Side chains at the interface between a minibinder and FliS

The surface of the bacterial flagellar protein FliS that this binder covers is mostly helical, with leucines, isoleucines and aromatic rings lying among charged arginines and glutamates. The binder is a chain of 63 residues that forms three helices. All structures and binding effects described here are predicted by computation and have not been measured in a laboratory.

Target sequence: MPPQRMRHGMVPSWQSDAMTTAVARQRLAQYTGGSGQLPMYLEQEVFSWSPEKIILKTYDLFLVSARRGDEHRMRRILSELINALNFDYGELPQRLLRLYEYCQRCIAMRRYEDAATIIGGLRQAWAEAFHLE

Starting binder sequence: DEEDENPENMTPAGADRVVEKFRRELRSQKHLSLAEEVERVRRESGGERLRRLLLREAFDIDQ

Computed backbone of the complex, before any changes:
């Protein structure tokens, strides 16, 4: 799959390591060893993301999982989102916790679309507040 | 409105209202200092776990 020429043509920084990675995440996309051999440039990129972008990408992963019916991944994502909340104060984390707990119940009842609607609304709120789209 | 925020009693419409409250509050707080945002990120074990989750699952998204 030769993805990255298809849209940007070039991927400069990680392109310099393309042969060592042999599989940039998108077009070659095949790192051996499953989860044990992520290329260093992907790790550096993800750890450089702002907190807002991390949240947005996590919501994207949830929405994909909901469309696929991947309940295990949806549960894992919600658990990690709840774990990322750290809140003695402020109403924003408390509102997020309540919404995430509602989503957990939706998933337990196999109402994946209901949970996806909530996560999609949160995604839109983050994207609007931080101009990420 | 407090019933809307109880997850055991929350209906889909109630959840939508809580999302709207969250959106409104986030908009009003986005002008909080960068220091508060940096501090939120620095609480880091949760943020680090999310980053690692995304790294592990990147293959599935891109495939």
């Amino acid at each position: 799959m030769p993805p990255q020429r298809m849209r940007h043509g070039m991927v400069p920084s990680w392109q310099s390591d393309a042969m060592t990675t042999a599989v940039a995440r998108q077009r070659l996309a095949q790192y051996t060893g499953g989860s044990g051999q992520l290329p260093m440039y992907l790790e550096q990129e993800v750890f450089s993301w702002s907190p807002e972008k991390i949240i947005l990408k996590t919501y994207d992963l949830f929405l994909v999982s909901a469309r696929r019916g991947d309940e295990h991944r949806m549960r894992r994502i919600l658990s990690e989102l709840i774990n990322a909340l750290n809140f003695d104060y402020g109403e924003l984390p408390q509102r997020l916790l309540r919404l995430y707990e509602y989503c957990q119940r939706c998933i337990a009842m196999r109402r994946y679309e209901d949970a996806a609607t909530i996560i999609g609304g949160l995604r839109q709120a983050w994207a609007e507040a931080f101009h990420l789209e | 409105d407090e019933e809307d925020e109880n997850p055991e009693n929350m209906t889909p419409a109630g959840a939508d209202r809580v999302v709207e409250k969250f959106r409104r509050e986030l908009r009003s707080q986005k002008h909080l200092s960068l220091a508060e945002e940096v501090e939120r990120v620095r609480r880091e074990s949760g943020g680090e776990r999310l980053r690692r989750l995304l790294l592990r699952e990147a293959f599935d998204i891109d495939q």

Each variant makes a change to the binder and is compared with the best design so far, initially the starting sequence.

What does p.Arg56Asn do in the binder's third helix, where Arg56 sits near the like charge of target Arg76?

Result: Predicted binding is about the same, and the change is not kept. Asn56 has no lasting partner on the target, and any repulsion it relieves seems to matter little.

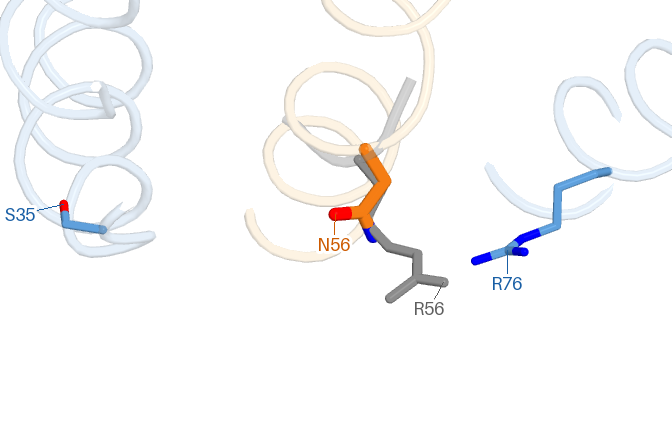
The p.Arg56Asn site with target Ser35 and Arg76, showing the old side chain in gray, the new one in orange and target residues in blue. Here and below, any dashes link polar atoms that lie close in one sampled model; some don't hold up in repeat predictions, and the text doesn't count them.

Binder Glu8, in the opening loop, rests against target Arg105. How does p.Glu8Ala fare?

Result: The variant is level by the score, so Glu8 stays. Alanine only grazes Arg105, which suggests that this contact contributes little.

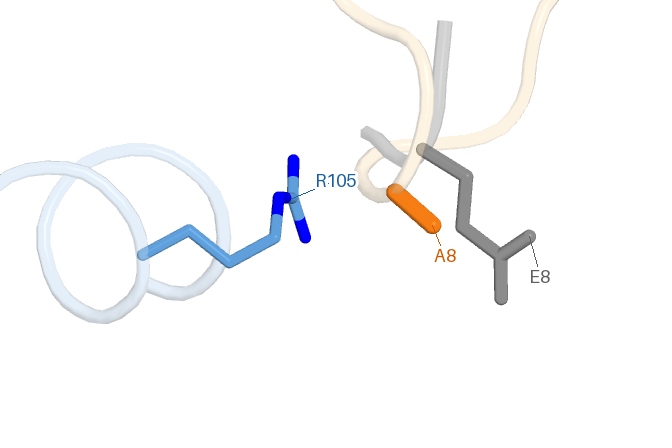
The p.Glu8Ala site beside target Arg105.

Binder Arg42, in the loop between the second and third helices, makes no consistent contact with the target. What follows from p.Arg42Phe?

Result: The modelled interface improves greatly, and this becomes the best design so far. Phe42 nestles among target Ile55, Ala84, Leu85, Leu96 and Trp126. The binder also shifts: its Val38 meets target Glu52, while its Val41 touches target Leu92 and forms a backbone-to-backbone hydrogen bond with target Asn86. The ring probably fills a hydrophobic pocket unsuited to a charged arginine, helping to seat the second helix.

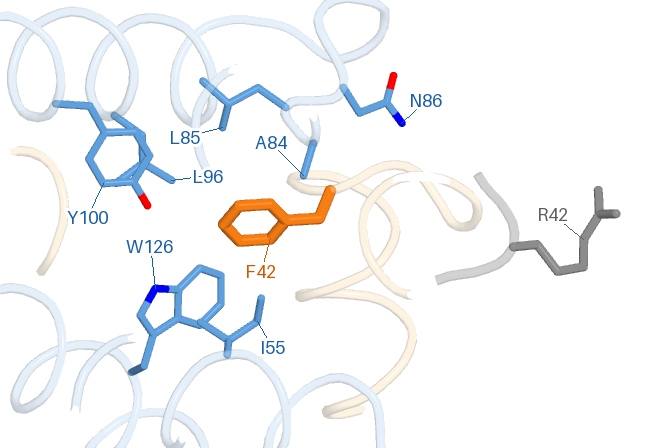
The p.Arg42Phe site, with the old binder overlaid on the new pose, among target Ile55, Ala84, Leu85, Leu96 and Trp126.

In the third helix, binder Arg51 lies against target Val46, Phe47 and Ile54 and hydrogen bonds to the target backbone at Phe47 and Trp49. What is the effect of p.Arg51Val?

Result: The change is predicted to weaken binding and is dropped. Valine still touches Phe47 and Ile54, but its short, nonpolar side chain cannot make the hydrogen bonds, a likely source of the loss.

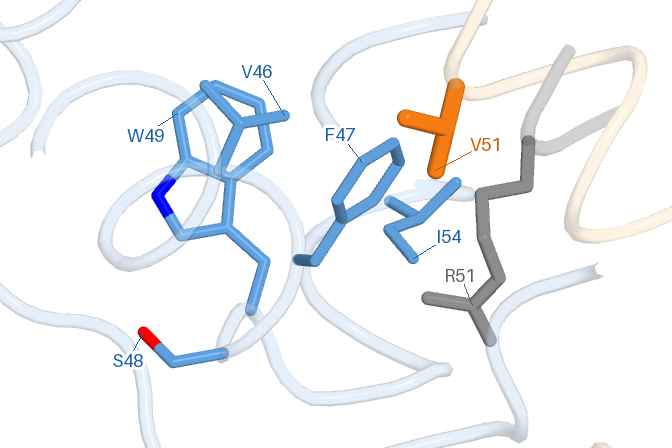
The p.Arg51Val site with target Val46, Phe47, Trp49 and Ile54.

What about p.Asp60Pro, near the end of the third helix, where binder Asp60 just brushes target Arg73?

Result: It is predicted to be tolerated, with no gain, and is not adopted. Pro60 has no regular target contact. Proline usually disrupts helices, but may cost little this near the end of the chain.

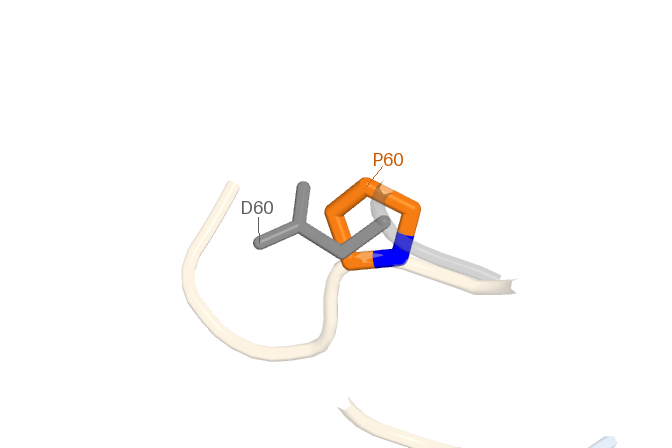
The p.Asp60Pro site, with no target residue near enough to draw.

Binder Leu34, in the second helix, touches target Glu52 and Phe130. How does p.Leu34Met compare?

Result: The modelled interface holds steady, and Leu34 remains. Methionine keeps the contact with Phe130 and trades Glu52 for target Ala129, apparently an even exchange between similar hydrophobic side chains.

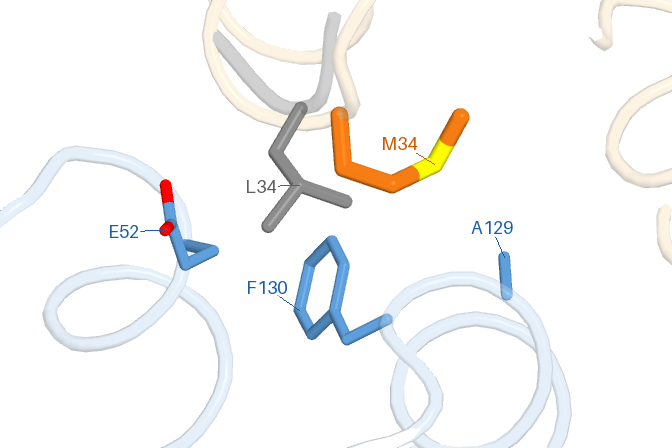
The p.Leu34Met site with target Glu52, Ala129 and Phe130.

In the first helix, binder Phe22 is surrounded by target Leu92, Leu96, Leu122, Ala125 and Trp126. What happens with p.Phe22Trp?

Result: This variant is a far poorer predicted binder and is set aside. Tryptophan reaches the same residues except Ala125, and nearby binder Glu25 no longer lies against target Arg95. The contacts differ only modestly for so large a loss, but the bigger ring may fit the pocket badly.

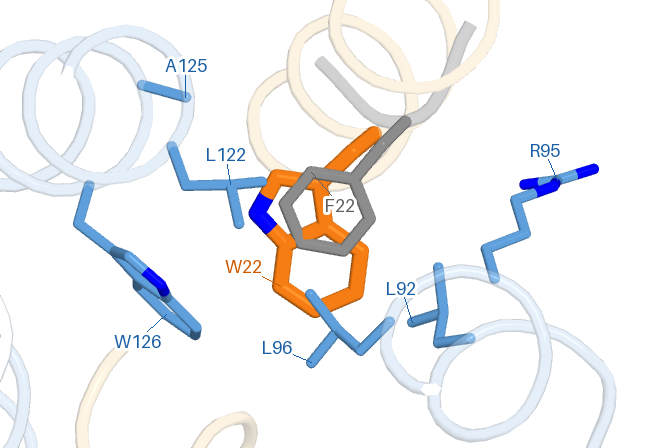
The p.Phe22Trp site among target Leu92, Leu96, Leu122, Ala125 and Trp126.

Binder Leu53, in the third helix, lies along target Arg76, Ile77 and Glu80. What does p.Leu53Lys bring?

Result: The modelled interface deteriorates sharply, so Leu53 stays. Lysine forms a salt bridge with Glu80 but gives up Arg76 and Ile77. The ion pair probably cannot repay the lost nonpolar packing, and the positive charge of Arg76 may add repulsion.

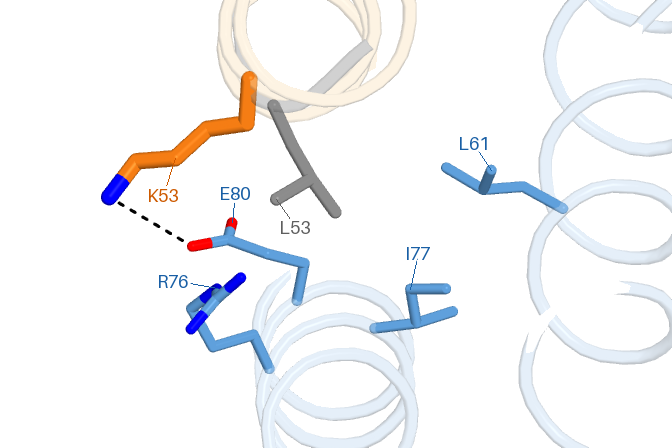
The p.Leu53Lys site with target Arg76, Ile77 and Glu80.

One helical turn earlier, binder Leu50 contacts target Ile54, Glu80 and Leu81. Where does p.Leu50Tyr rank?

Result: It is far inferior by the score and is not kept. Tyrosine retains those neighbours and adds target Ala84, but binder Phe42 loses target Leu85 and Leu96, and binder Val38 loses target Glu52. The bulky ring plausibly crowds Phe42 in its pocket.

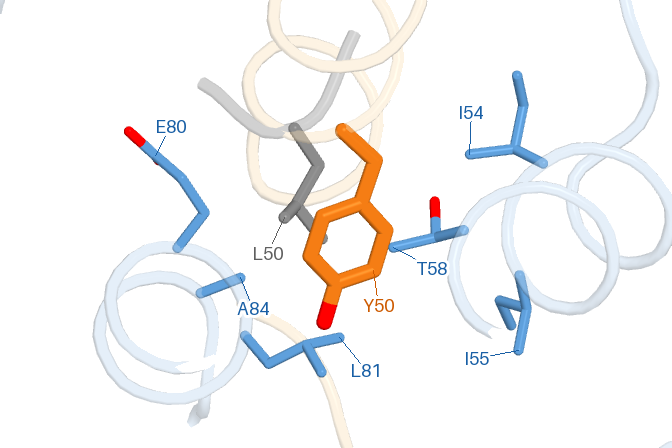
The p.Leu50Tyr site with target Ile54, Glu80, Leu81 and Ala84.

Near the binder's C terminus, Ile61 leans on target Leu61 and Arg73. What comes of p.Ile61Ser?

Result: Predicted binding is essentially unchanged, and Ile61 is retained. Serine only skims Arg73, while binder Phe59 picks up target Pro39. The packing at position 61 appears dispensable.

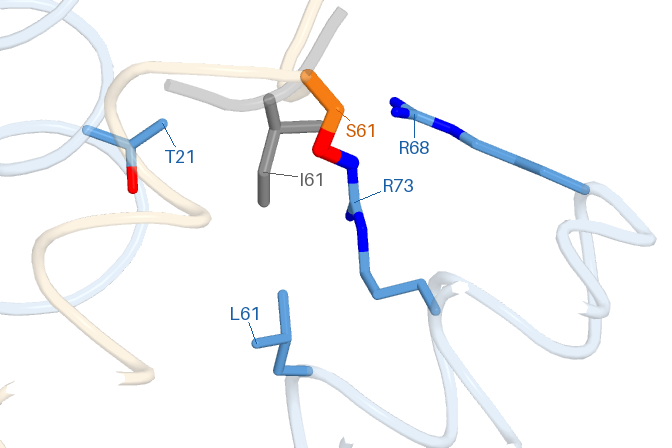
The p.Ile61Ser site with target Leu61 and Arg73.

Binder Leu26, in the first helix, meets target Trp126 and Ala129. How does the interface respond to p.Leu26Gln?

Result: The change is predicted to be damaging and is discarded. Glutamine keeps Trp126 but loses Ala129. Its polar amide probably matches this nonpolar patch less well than leucine's compact hydrocarbon branch.

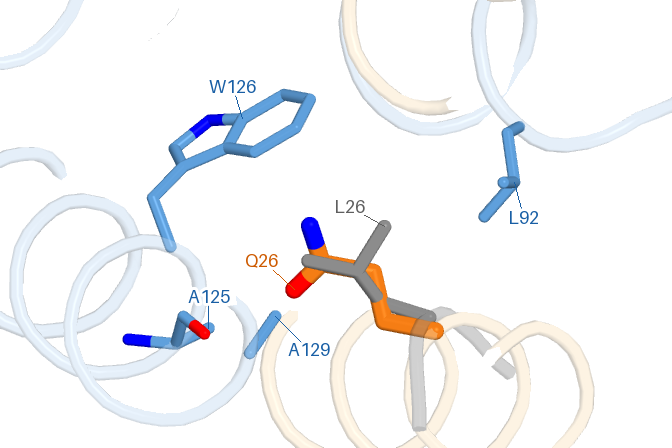
The p.Leu26Gln site with target Trp126 and Ala129.

With binder Leu26 still against target Trp126 and Ala129, what does p.Leu26Tyr do?

Result: It is predicted to weaken binding severely, and leucine stays. The variant cannot be placed reliably on the target, so its contacts are unknown. Tyrosine may be too bulky, and together with glutamine it suggests that both size and nonpolar character matter here.

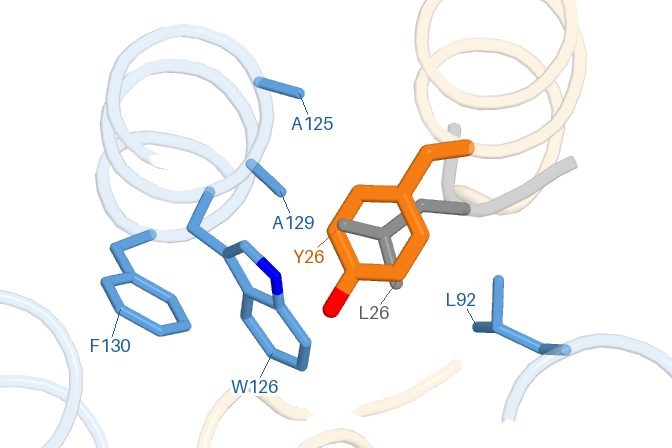
The p.Leu26Tyr site with target Trp126, Ala129 and Phe130.

In the loop before the first helix, binder Met10 rests on target Tyr102. How does p.Met10Ile turn out?

Result: The variant is a poorer predicted binder, so Met10 remains. Isoleucine keeps Tyr102 and adds target Arg98, while binder Val19 and Phe59 lose target Leu122 and Leu42, respectively. The local contacts do not explain the decline, though methionine's flexibility may suit this loop.

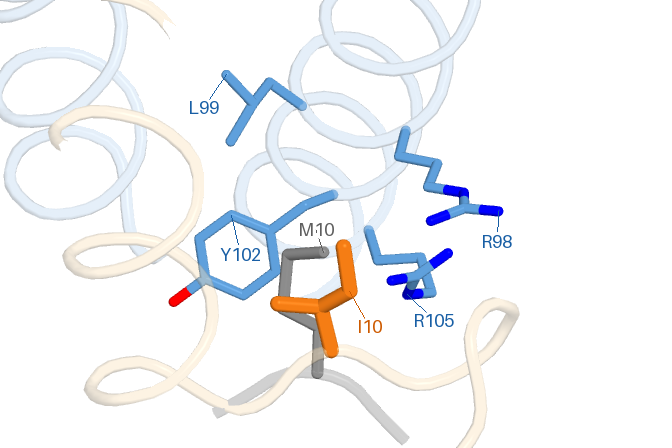
The p.Met10Ile site with target Arg98 and Tyr102.

Binder Gly47, early in the third helix, has only glancing contact with target Ile54. What follows from p.Gly47Val?

Result: The variant is far superior by the score and becomes the best design so far. Valine sits against target Pro51 and Ile54. Elsewhere, binder Met10, Val18 and Leu26 gain target Leu99, Arg95 and Phe130, respectively, although some contacts lapse, including the salt bridge from binder Glu5 to target Arg95. Valine likely covers a nonpolar patch that glycine, with no side chain, leaves bare.

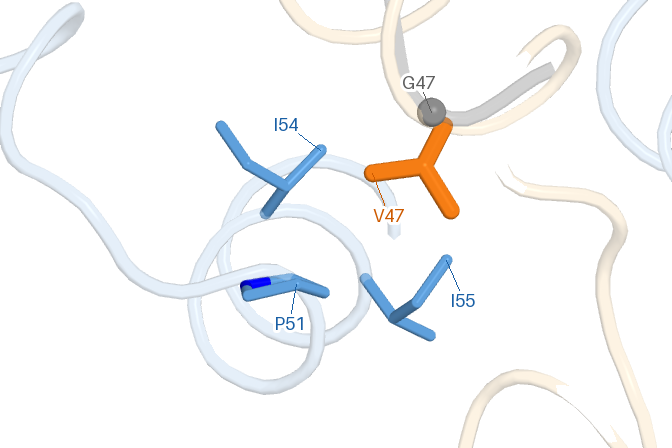
The p.Gly47Val site with target Pro51, Ile54 and Ile55.

In the second helix, binder Glu39 hydrogen bonds through its backbone to target Asn86. What is the effect of p.Glu39Val?

Result: The change is predicted to be highly damaging and is dropped. The backbone bond survives, so the local contacts offer no explanation, although neighbouring binder Val38 loses target Pro51. Valine branches close to the backbone and favours helices less than glutamate does, which may unsettle this segment.

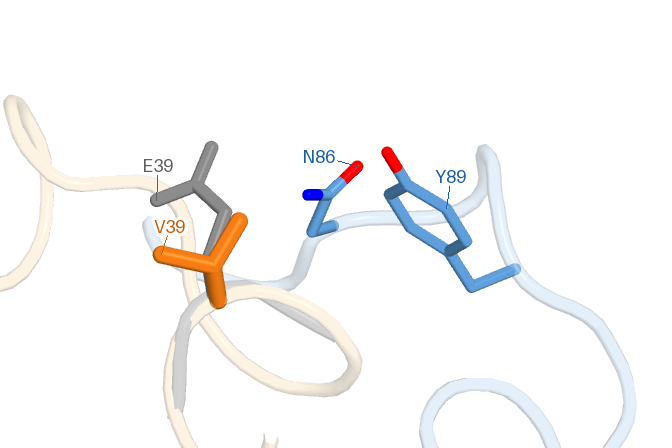
The p.Glu39Val site with target Asn86 and Tyr89.

Binder Asp16, in the first helix, has no persistent partner on the target. What does reversing its charge with p.Asp16Lys do?

Result: The two designs are about equal by the score, and Asp16 stays. Lysine makes only faint contact with target Thr117 and Ile118, so the position is probably too peripheral for its charge to matter much.

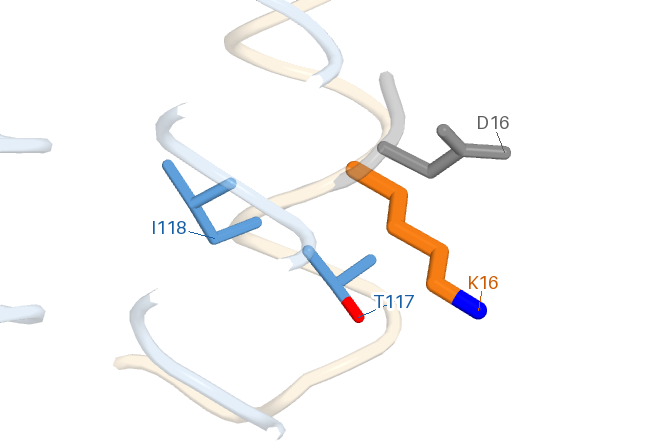
The p.Asp16Lys site with target Thr117 and Ile118.

The best design overall carries p.Arg42Phe/p.Gly47Val. It is a far better predicted binder than the starting design, and its interface is modelled with confidence.

Final binder sequence: DEEDENPENMTPAGADRVVEKFRRELRSQKHLSLAEEVERVFRESGVERLRRLLLREAFDIDQ

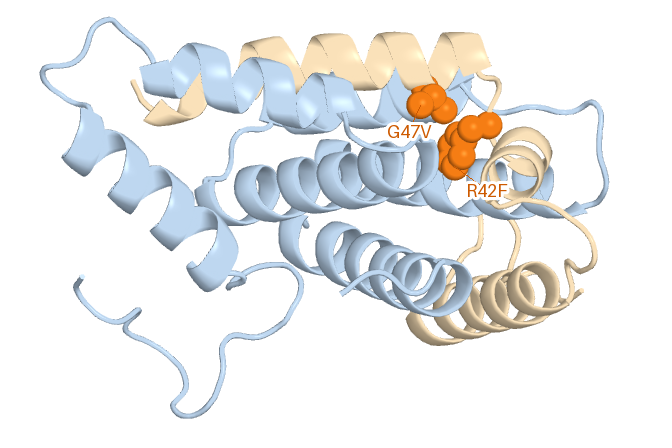
The whole final complex, with the target in pale blue, the binder in pale orange and the side chains that differ from the start as orange spheres.

What, then, does FliS want from a binder? The predictions favour hydrophobic side chains sized to their sites. Binder position 42 suits phenylalanine, in the pocket around target Ile55, Leu85, Leu96 and Trp126, and position 47 suits valine, against target Pro51 and Ile54. Among the residues compared, the binder also does best with phenylalanine at 22, leucine at 26, 50 and 53, methionine at 10, glutamate at 39, and arginine at 51, where it hydrogen bonds to the target backbone. Binder positions 8, 16, 34, 56, 60 and 61 accept the changes tried without benefit.

The predictions argue against larger rings at binder positions 22, 26 and 50, polar or charged replacements for the leucines at 26 and 53, isoleucine at 10, and valine at 39 or 51. An extra contact or salt bridge is not expected to help when it comes at the price of well-fitted nonpolar packing.